A tryptophan, set between a histidine and a proline in a loop near the C-terminus, is the landmark of this site on a Pseudomonas RES domain-containing protein. The site also takes in a largely nonpolar helix and neighboring loops.

Target sequence: MDAWRISRAAFARDCSGQHAAQFGARWNQQDHRALYVTLTPALCALEALMHARELPQDLKLVQLKLPDGPALYHAPDFEQLPSGWDAHPADTPGQQFGTPWLIQGLHLGLILPSSILPQTHILMLNPAHSAAERIEIVDISAFPHWPVSTTTRPRTCPAIS

Starting minibinder, 91 residues: GFERFLQSLDLPPLTKELFRLMHMVVMRFVRKMQRFAAAGGDPAEHRRRLREMMHKVRKFRDVVLKRARPDQFDSVNRVKDYLMRELRKLE

Predicted structure:
Amino acid sequence: MDAWRISRAAFARDCSGQHAAQFGARWNQQDHRALYVTLTPALCALEALMHARELPQDLKLVQLKLPDGPALYHAPDFEQLPSGWDAHPADTPGQQFGTPWLIQGLHLGLILPSSILPQTHILMLNPAHSAAERIEIVDISAFPHWPVSTTTRPRTCPAIS
Amino acid sequence: GFERFLQSLDLPPLTKELFRLMHMVVMRFVRKMQRFAAAGGDPAEHRRRLREMMHKVRKFRDVVLKRARPDQFDSVNRVKDYLMRELRKLE
């Protein structure tokens, strides 16, 4: 299964989730490693453009290969998500939901709605899960100059669509 | 509607998918701003948020143009104009 993330060039090969642990993010508290990815390069580009007022010049688009298998991924019902998960800026409700999931370590990935477009999904990966060693970096390219050939077919995780 | 308009353009599939997502963002924003105004929201804040979204649409167009062939520039700008017309309904 293909996945995408955007990062500064210095962290393009870093799948440890330590960047998200430094200050926390929408779904993880500080000091909890998490790796945020999208299932299409289009959503990855949208997320970057909508969150940043100005884009750093050294951004990379990283393509990953994730292990297949619906048992590795969990999709909570939308009704299970805490009120305020979609706050701008991000607030504690999402962190209080995602951090226990990371600690439990039962799945490689948590399928979550995008705060920009809740009808679309993002994926939070747990780098501490045993299946995380099967994550592969397939390509690293300059953003926004990603190859035109990657436009042929975005793919979704079977559990999302 | 937008999907018929978008399909009429000779653009790569990724480019069309990016525009579908951005159209969804714009339409969600339009609904939110209509509710904000209906609830008696501050007109100055309404204008500020609208200008910010218009800037994001133009910035999004600029990123797409960096990947486009010159014969696609008109099509890319026509989609941007479509999105801007939706936003101008809030003015």

Every structure and every change in binding described here is predicted, not measured.

At the start, binder helix 2 lays L14, E17, L18, L21, M22, M24, V25 and R28 against the target, and helix 3 adds K56, K59, F60, V63 and R67. Each mutant is made from, and compared with, the working design, meaning the best so far.

Mutant E17R/L21F, scored against the target, shows a large predicted loss in affinity. Binder E17 rests on target A42, and binder L21 on target A42, L43 and L46. The mutant cannot be placed reliably, so it is unclear whether the reversed charge, the bulky ring or both are responsible.

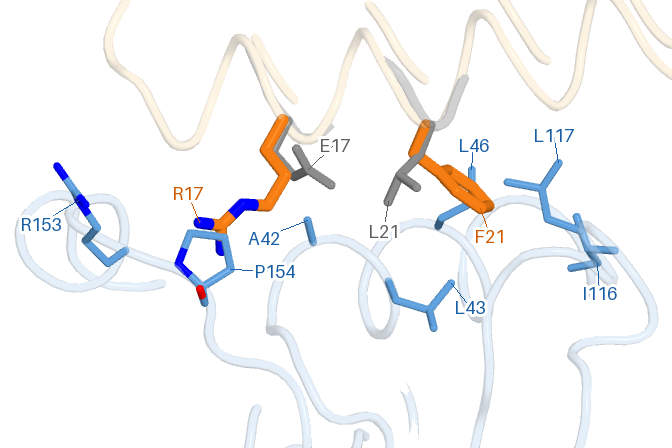
E17R/L21F laid onto the earlier pose near target A42, L43, L46 and R153, with old side chains gray, new ones orange and target residues blue. The close-ups each come from a single predicted structure, whose polar contacts are dashed; some don't hold up in repeat predictions, and the text doesn't count them.

All told, the L21V mutant is predicted to bind much more weakly. Valine keeps target L46 but loses A42 and L43, and binder M22 comes off target M50. Both side chains are hydrophobic, so the likely problem is shape: valine is a carbon shorter and branches closer to the backbone.

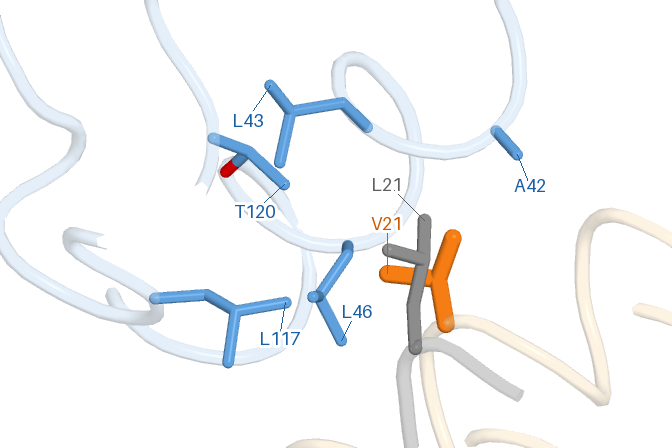
L21V with target A42, L43, L46 and L117.

For P12Y, the computed verdict is favorable. Proline, in a binder loop, only grazes target T151, whereas tyrosine settles against target V148. Binder K59 also gains a hydrogen bond to the backbone of target L49. The larger ring may cover nonpolar surface that proline cannot reach. P12Y joins the working design.

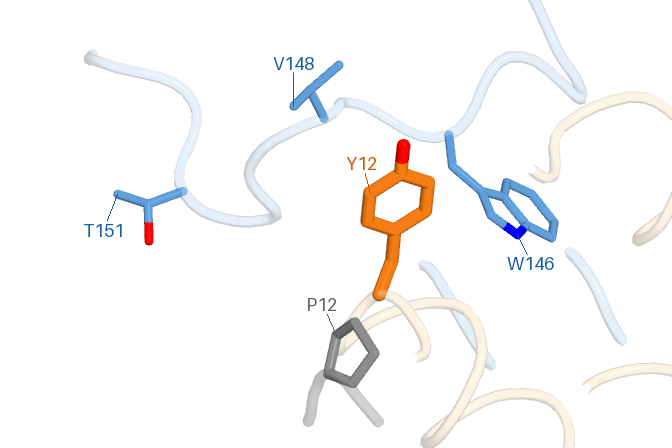
P12Y with target W146, V148 and T151.

Mutant E17G/K56Q brings a large loss in modelled affinity. Beforehand, binder E17 touches target A42 and binder K56 lies along target M50; afterward, no dependable pose emerges. Glycine removes a side chain and tends to loosen helices, while glutamine removes a positive charge, and either could contribute.

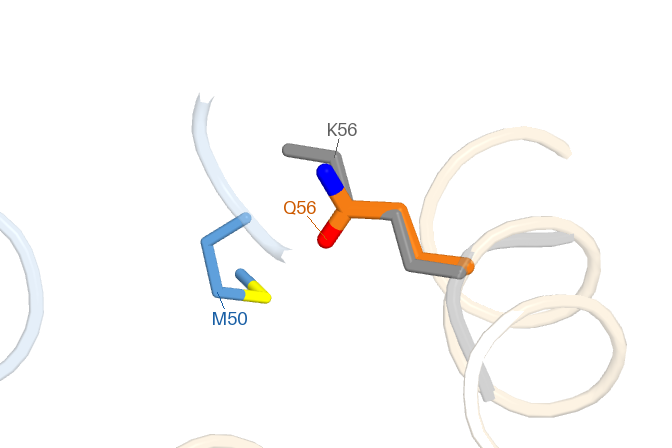
K56Q laid onto the earlier pose beside target M50.

Overall, R28A is expected to bind more weakly. Binder R28 leans on target P118, but alanine finds no lasting partner. The binder shifts, and its K59 loses the hydrogen bond to target L49. Arginine's long side chain probably braces this end of helix 2.

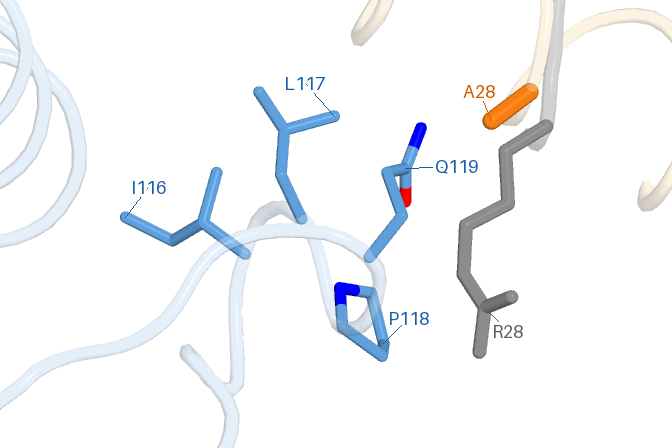
R28A with target I116, L117, P118 and Q119.

The prediction for L14Y/R28I is unfavorable. Tyrosine keeps leucine's contacts with target P41, W146 and P147 but drops A42. Isoleucine gives up target P118 and merely brushes L117 and Q119. The lost P118 contact echoes R28A, though the cost cannot be assigned to one swap.

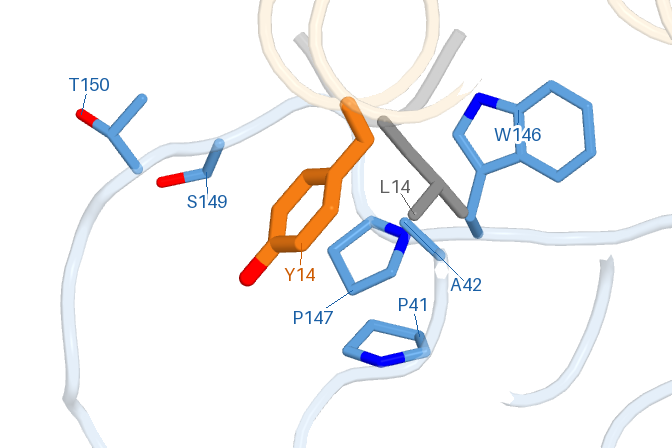
L14Y with target P41, A42, W146 and P147.

Mutant L21P/R67V shows a steep predicted drop in affinity. In the working design, binder L21 sits against target A42, L43 and L117, while binder R67 lies along target P144, H145 and W146 and hydrogen-bonds to H145. The mutant has no trustworthy pose. Proline may disrupt helix 2, and valine offers no side-chain hydrogen bond.

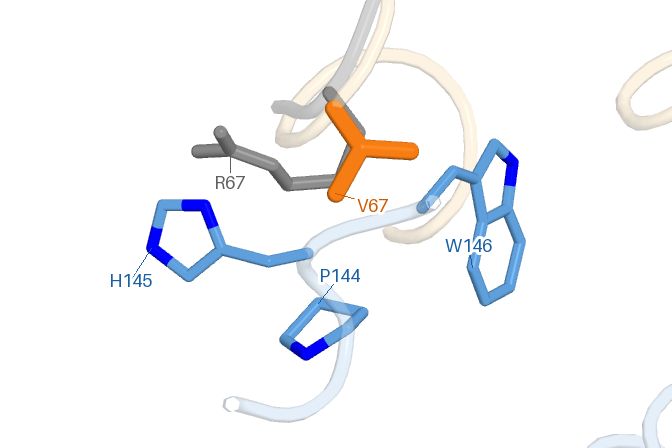
R67V laid onto the earlier pose beside target P144, H145 and W146.

Taken together, P13A/L21I is modelled as binding far more weakly. Binder P13 only skims target T150, whereas L21 has three target partners, and the mutant cannot be positioned with confidence. Isoleucine matches leucine in size but branches like valine, which makes it the likelier suspect without clearing P13A.

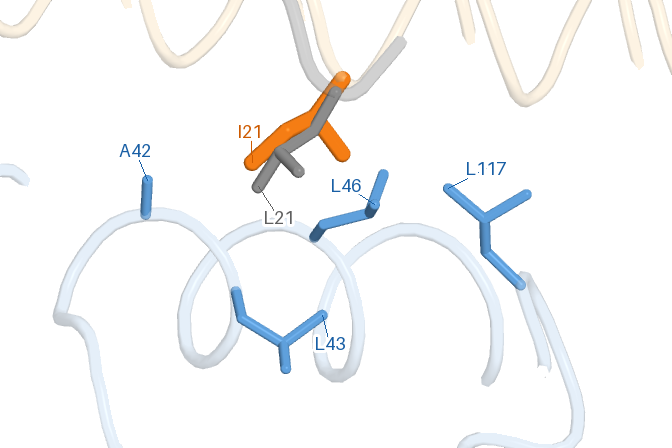
L21I with target A42, L43, L46 and L117.

For Y12P/L14E, the computed verdict is about neutral. Binder position 12 lets go of target V148, position 14 leaves target P41, A42, W146 and P147, and binder R67 stops packing against target H145. The contacts do not explain why this costs so little, especially after the gain from P12Y. The working design keeps Y12 and L14.

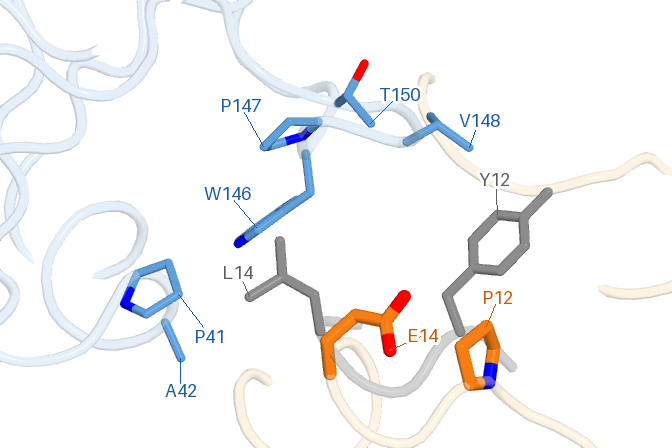
Y12P/L14E with target P41, A42, W146, P147 and V148.

Mutant L21Y, scored against the target, gives a large predicted loss in affinity. Leucine's fit against target A42, L43 and L117 gives way to no reliable pose at all. A rigid ring tipped with a hydroxyl is probably too large, too polar or both for this nonpolar patch.

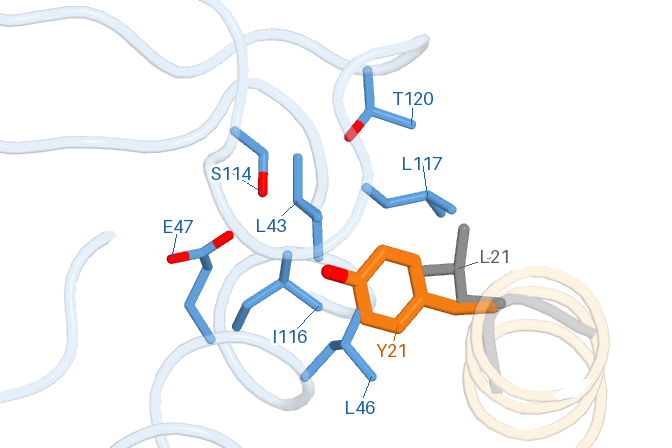
L21Y laid onto the earlier pose among target L43, L46, E47 and L117.

All told, L21G/R28H is expected to bind much more weakly. Glycine loses target A42, L43 and L117 and scarcely reaches L46, while histidine trades arginine's packing on target P118 for glancing contact with I116 and P118. Binder L18 also leaves target L46, and binder M24 leaves target Q119, suggesting that helix 2 loosens along its length.

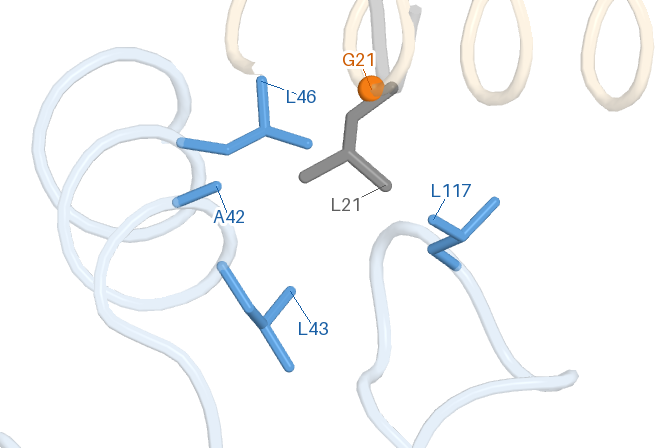
L21G with target A42, L43, L46 and L117.

The modelled verdict on R28I/K59E is unfavorable. Isoleucine again loses target P118. Binder K59 donates hydrogen bonds to the backbone of target L49 and A52, which a charged glutamate cannot do, and E59 only grazes target R53. Binder K56 takes over both bonds, so the loss may owe more to position 28, though the pair leaves this open.

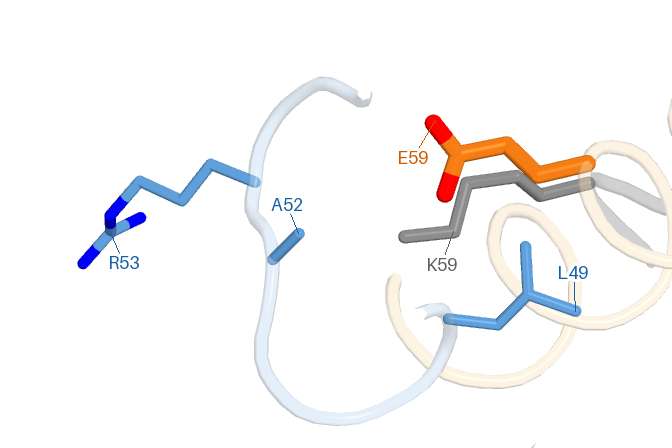
K59E with target L49, A52 and R53.

Mutant M24I shows a large loss in computed affinity. Methionine spans target L117 and Q119, but isoleucine reaches only L117. Binder L21 also loses target L43, and binder R67 no longer packs against target H145. A long, flexible chain seems to follow this target loop better than a short, branched one.

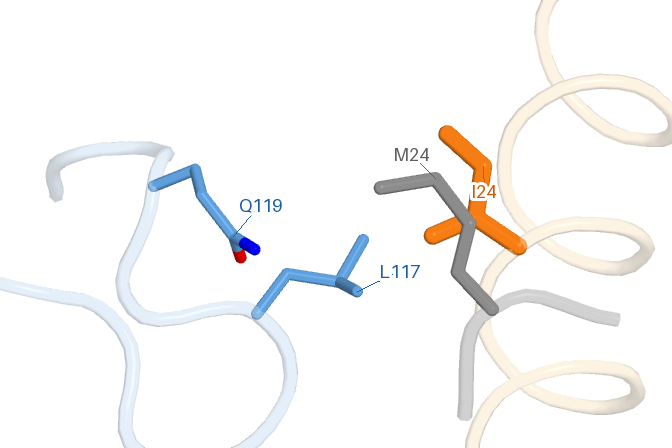
M24I with target L117 and Q119.

On balance, V25W/K59M is predicted to bind more weakly. Tryptophan keeps target L46 and M50 and exchanges L117 for I116, while methionine replaces lysine's backbone bonds with packing against target L49. Binder R28 and K56 gain bonds to the backbone of target I116 and A52, respectively, but binder L18 and M22 lose target L46 and M50. The big ring may wedge its neighbors away.

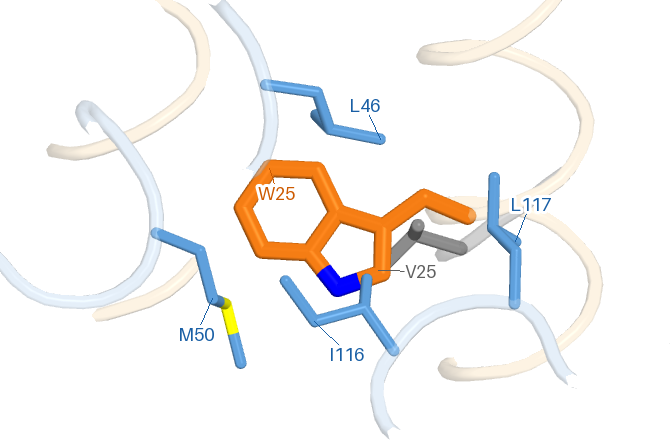
V25W with target L46, M50, I116 and L117.

For Y12L/L21K, the prediction is strongly unfavorable. The swaps replace the binder's partners for target V148 and for target A42, L43 and L117, and no convincing pose results. Burying a charge among nonpolar side chains is costly, so L21K is the more plausible cause, though it is not tested alone.

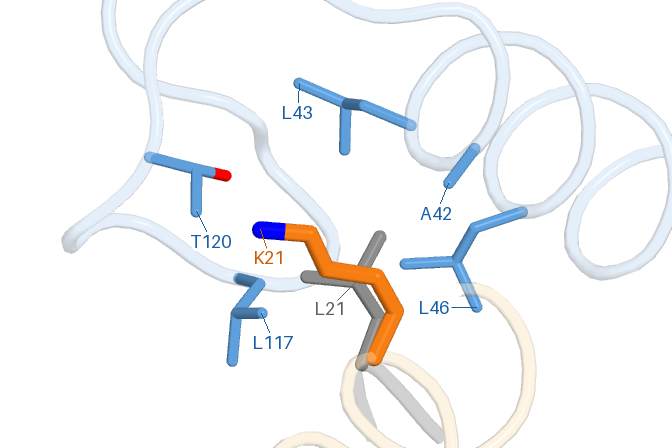
L21K laid onto the earlier pose among target A42, L43, L46 and L117.

Mutant R67N/Y82W brings a predicted gain in affinity. Like arginine, asparagine touches target H145 and W146 and hydrogen-bonds to H145, but it adds bonds to the backbone of P144 and W146. Binder M53 newly meets target M50. Position 82, in binder helix 4, has no stable target contact before or after. The compact amide probably suits the loop's backbone, although an indirect effect of W82 remains possible. Both swaps enter the working design.

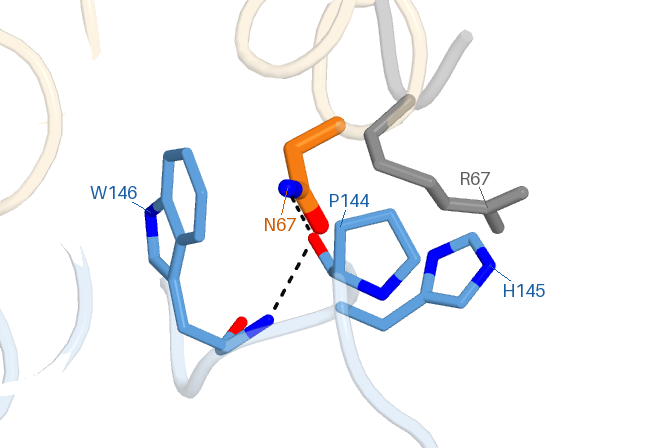
R67N with target P144, H145 and W146.

Overall, E17G/N67E is modelled as binding far more weakly. Glycine all but loses target A42. Glutamate rests on target P144 and W146 with none of asparagine's hydrogen bonds, and a new bond from binder T15 to target W146 does not make up the difference. Losing the amide donor may matter, as may a looser helix 2.

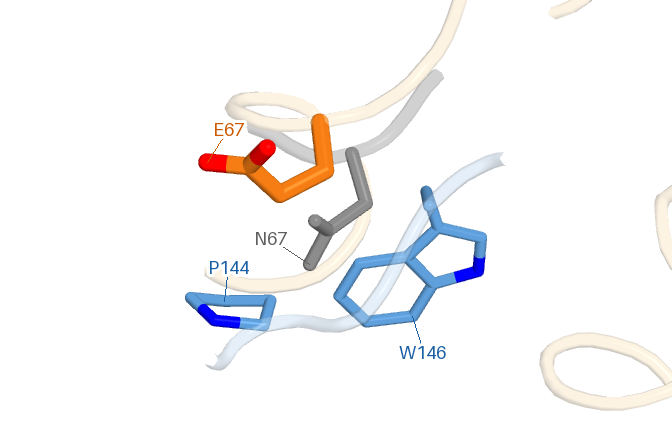
N67E beside target P144 and W146, with the old binder laid onto the new pose.

For K59M/F60V, the computed verdict is favorable. Methionine lies against target L49 and R53, while binder K56 picks up the backbone bonds to target L49 and A52 that K59 made. Valine keeps phenylalanine's contact with target L49 but not L46. Binder H55 gains a bond to the backbone of target R53, although binder L18 loses target A42 and binder N67 loses its bond to target H145. A smaller residue at 60 may let helix 3 reseat, but neither swap is isolated, and K59M also appears in a weaker mutant with V25W. Both swaps are kept.

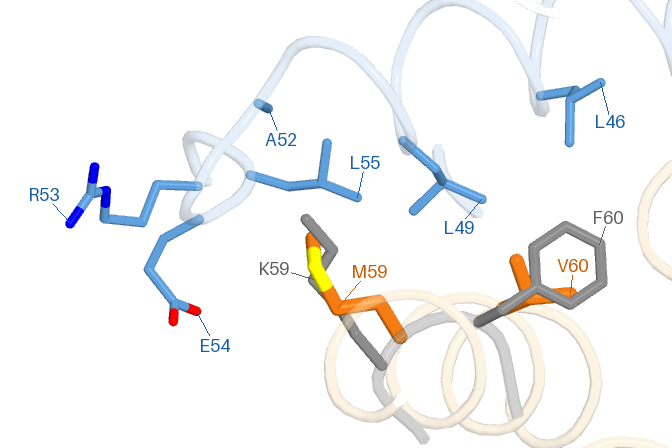
K59M/F60V with target L46, L49, A52 and R53.

The best design overall is P12Y/K59M/F60V/R67N/Y82W. It is predicted to bind far better than the start, with a confidently modelled interface.

Final sequence: GFERFLQSLDLYPLTKELFRLMHMVVMRFVRKMQRFAAAGGDPAEHRRRLREMMHKVRMVRDVVLKNARPDQFDSVNRVKDWLMRELRKLE

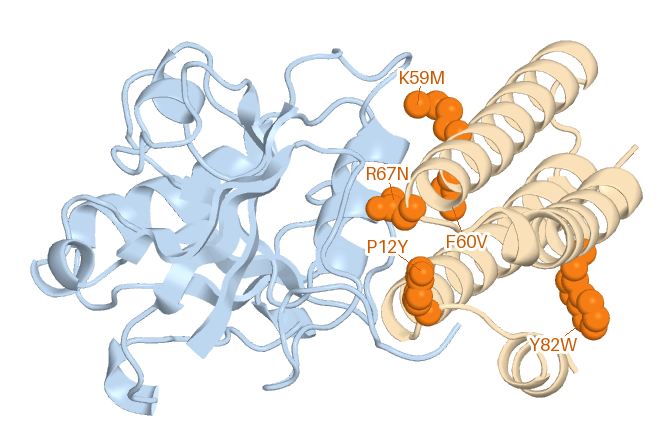
The whole final complex, with the target pale blue, the binder pale orange and the side chains that differ from the start as orange spheres.

Above all, the predictions favor a closely fitted nonpolar face on binder helix 2. Position 21 wants leucine against target A42 and L43: valine and tyrosine each cost a great deal alone, and so does every pair that alters it. Position 24 favors methionine's reach across target L117 and Q119, and position 28 favors arginine along target P118. On the weaker evidence of paired swaps, binder E17 and the compact V25 are also worth keeping.

On binder helix 3, the predictions favor hydrogen bonds to the target's backbone, with modest nonpolar side chains nearby. Binder N67 bonds to target P144 and W146, binder K56 to target L49 and A52, and binder H55 to target R53, while binder M59 and V60 cover target L49. Tyrosine at binder position 12 adds a useful contact with target V148, though that edge appears more forgiving.

The things to avoid, by these predictions, are a change of size, branching or charge at binder position 21 and shorter side chains at 24 or 28. Less certainly, they also disfavor glycine at 17, a bulky ring at 25, and a side chain at 67 that cannot donate a hydrogen bond to the loop carrying target W146.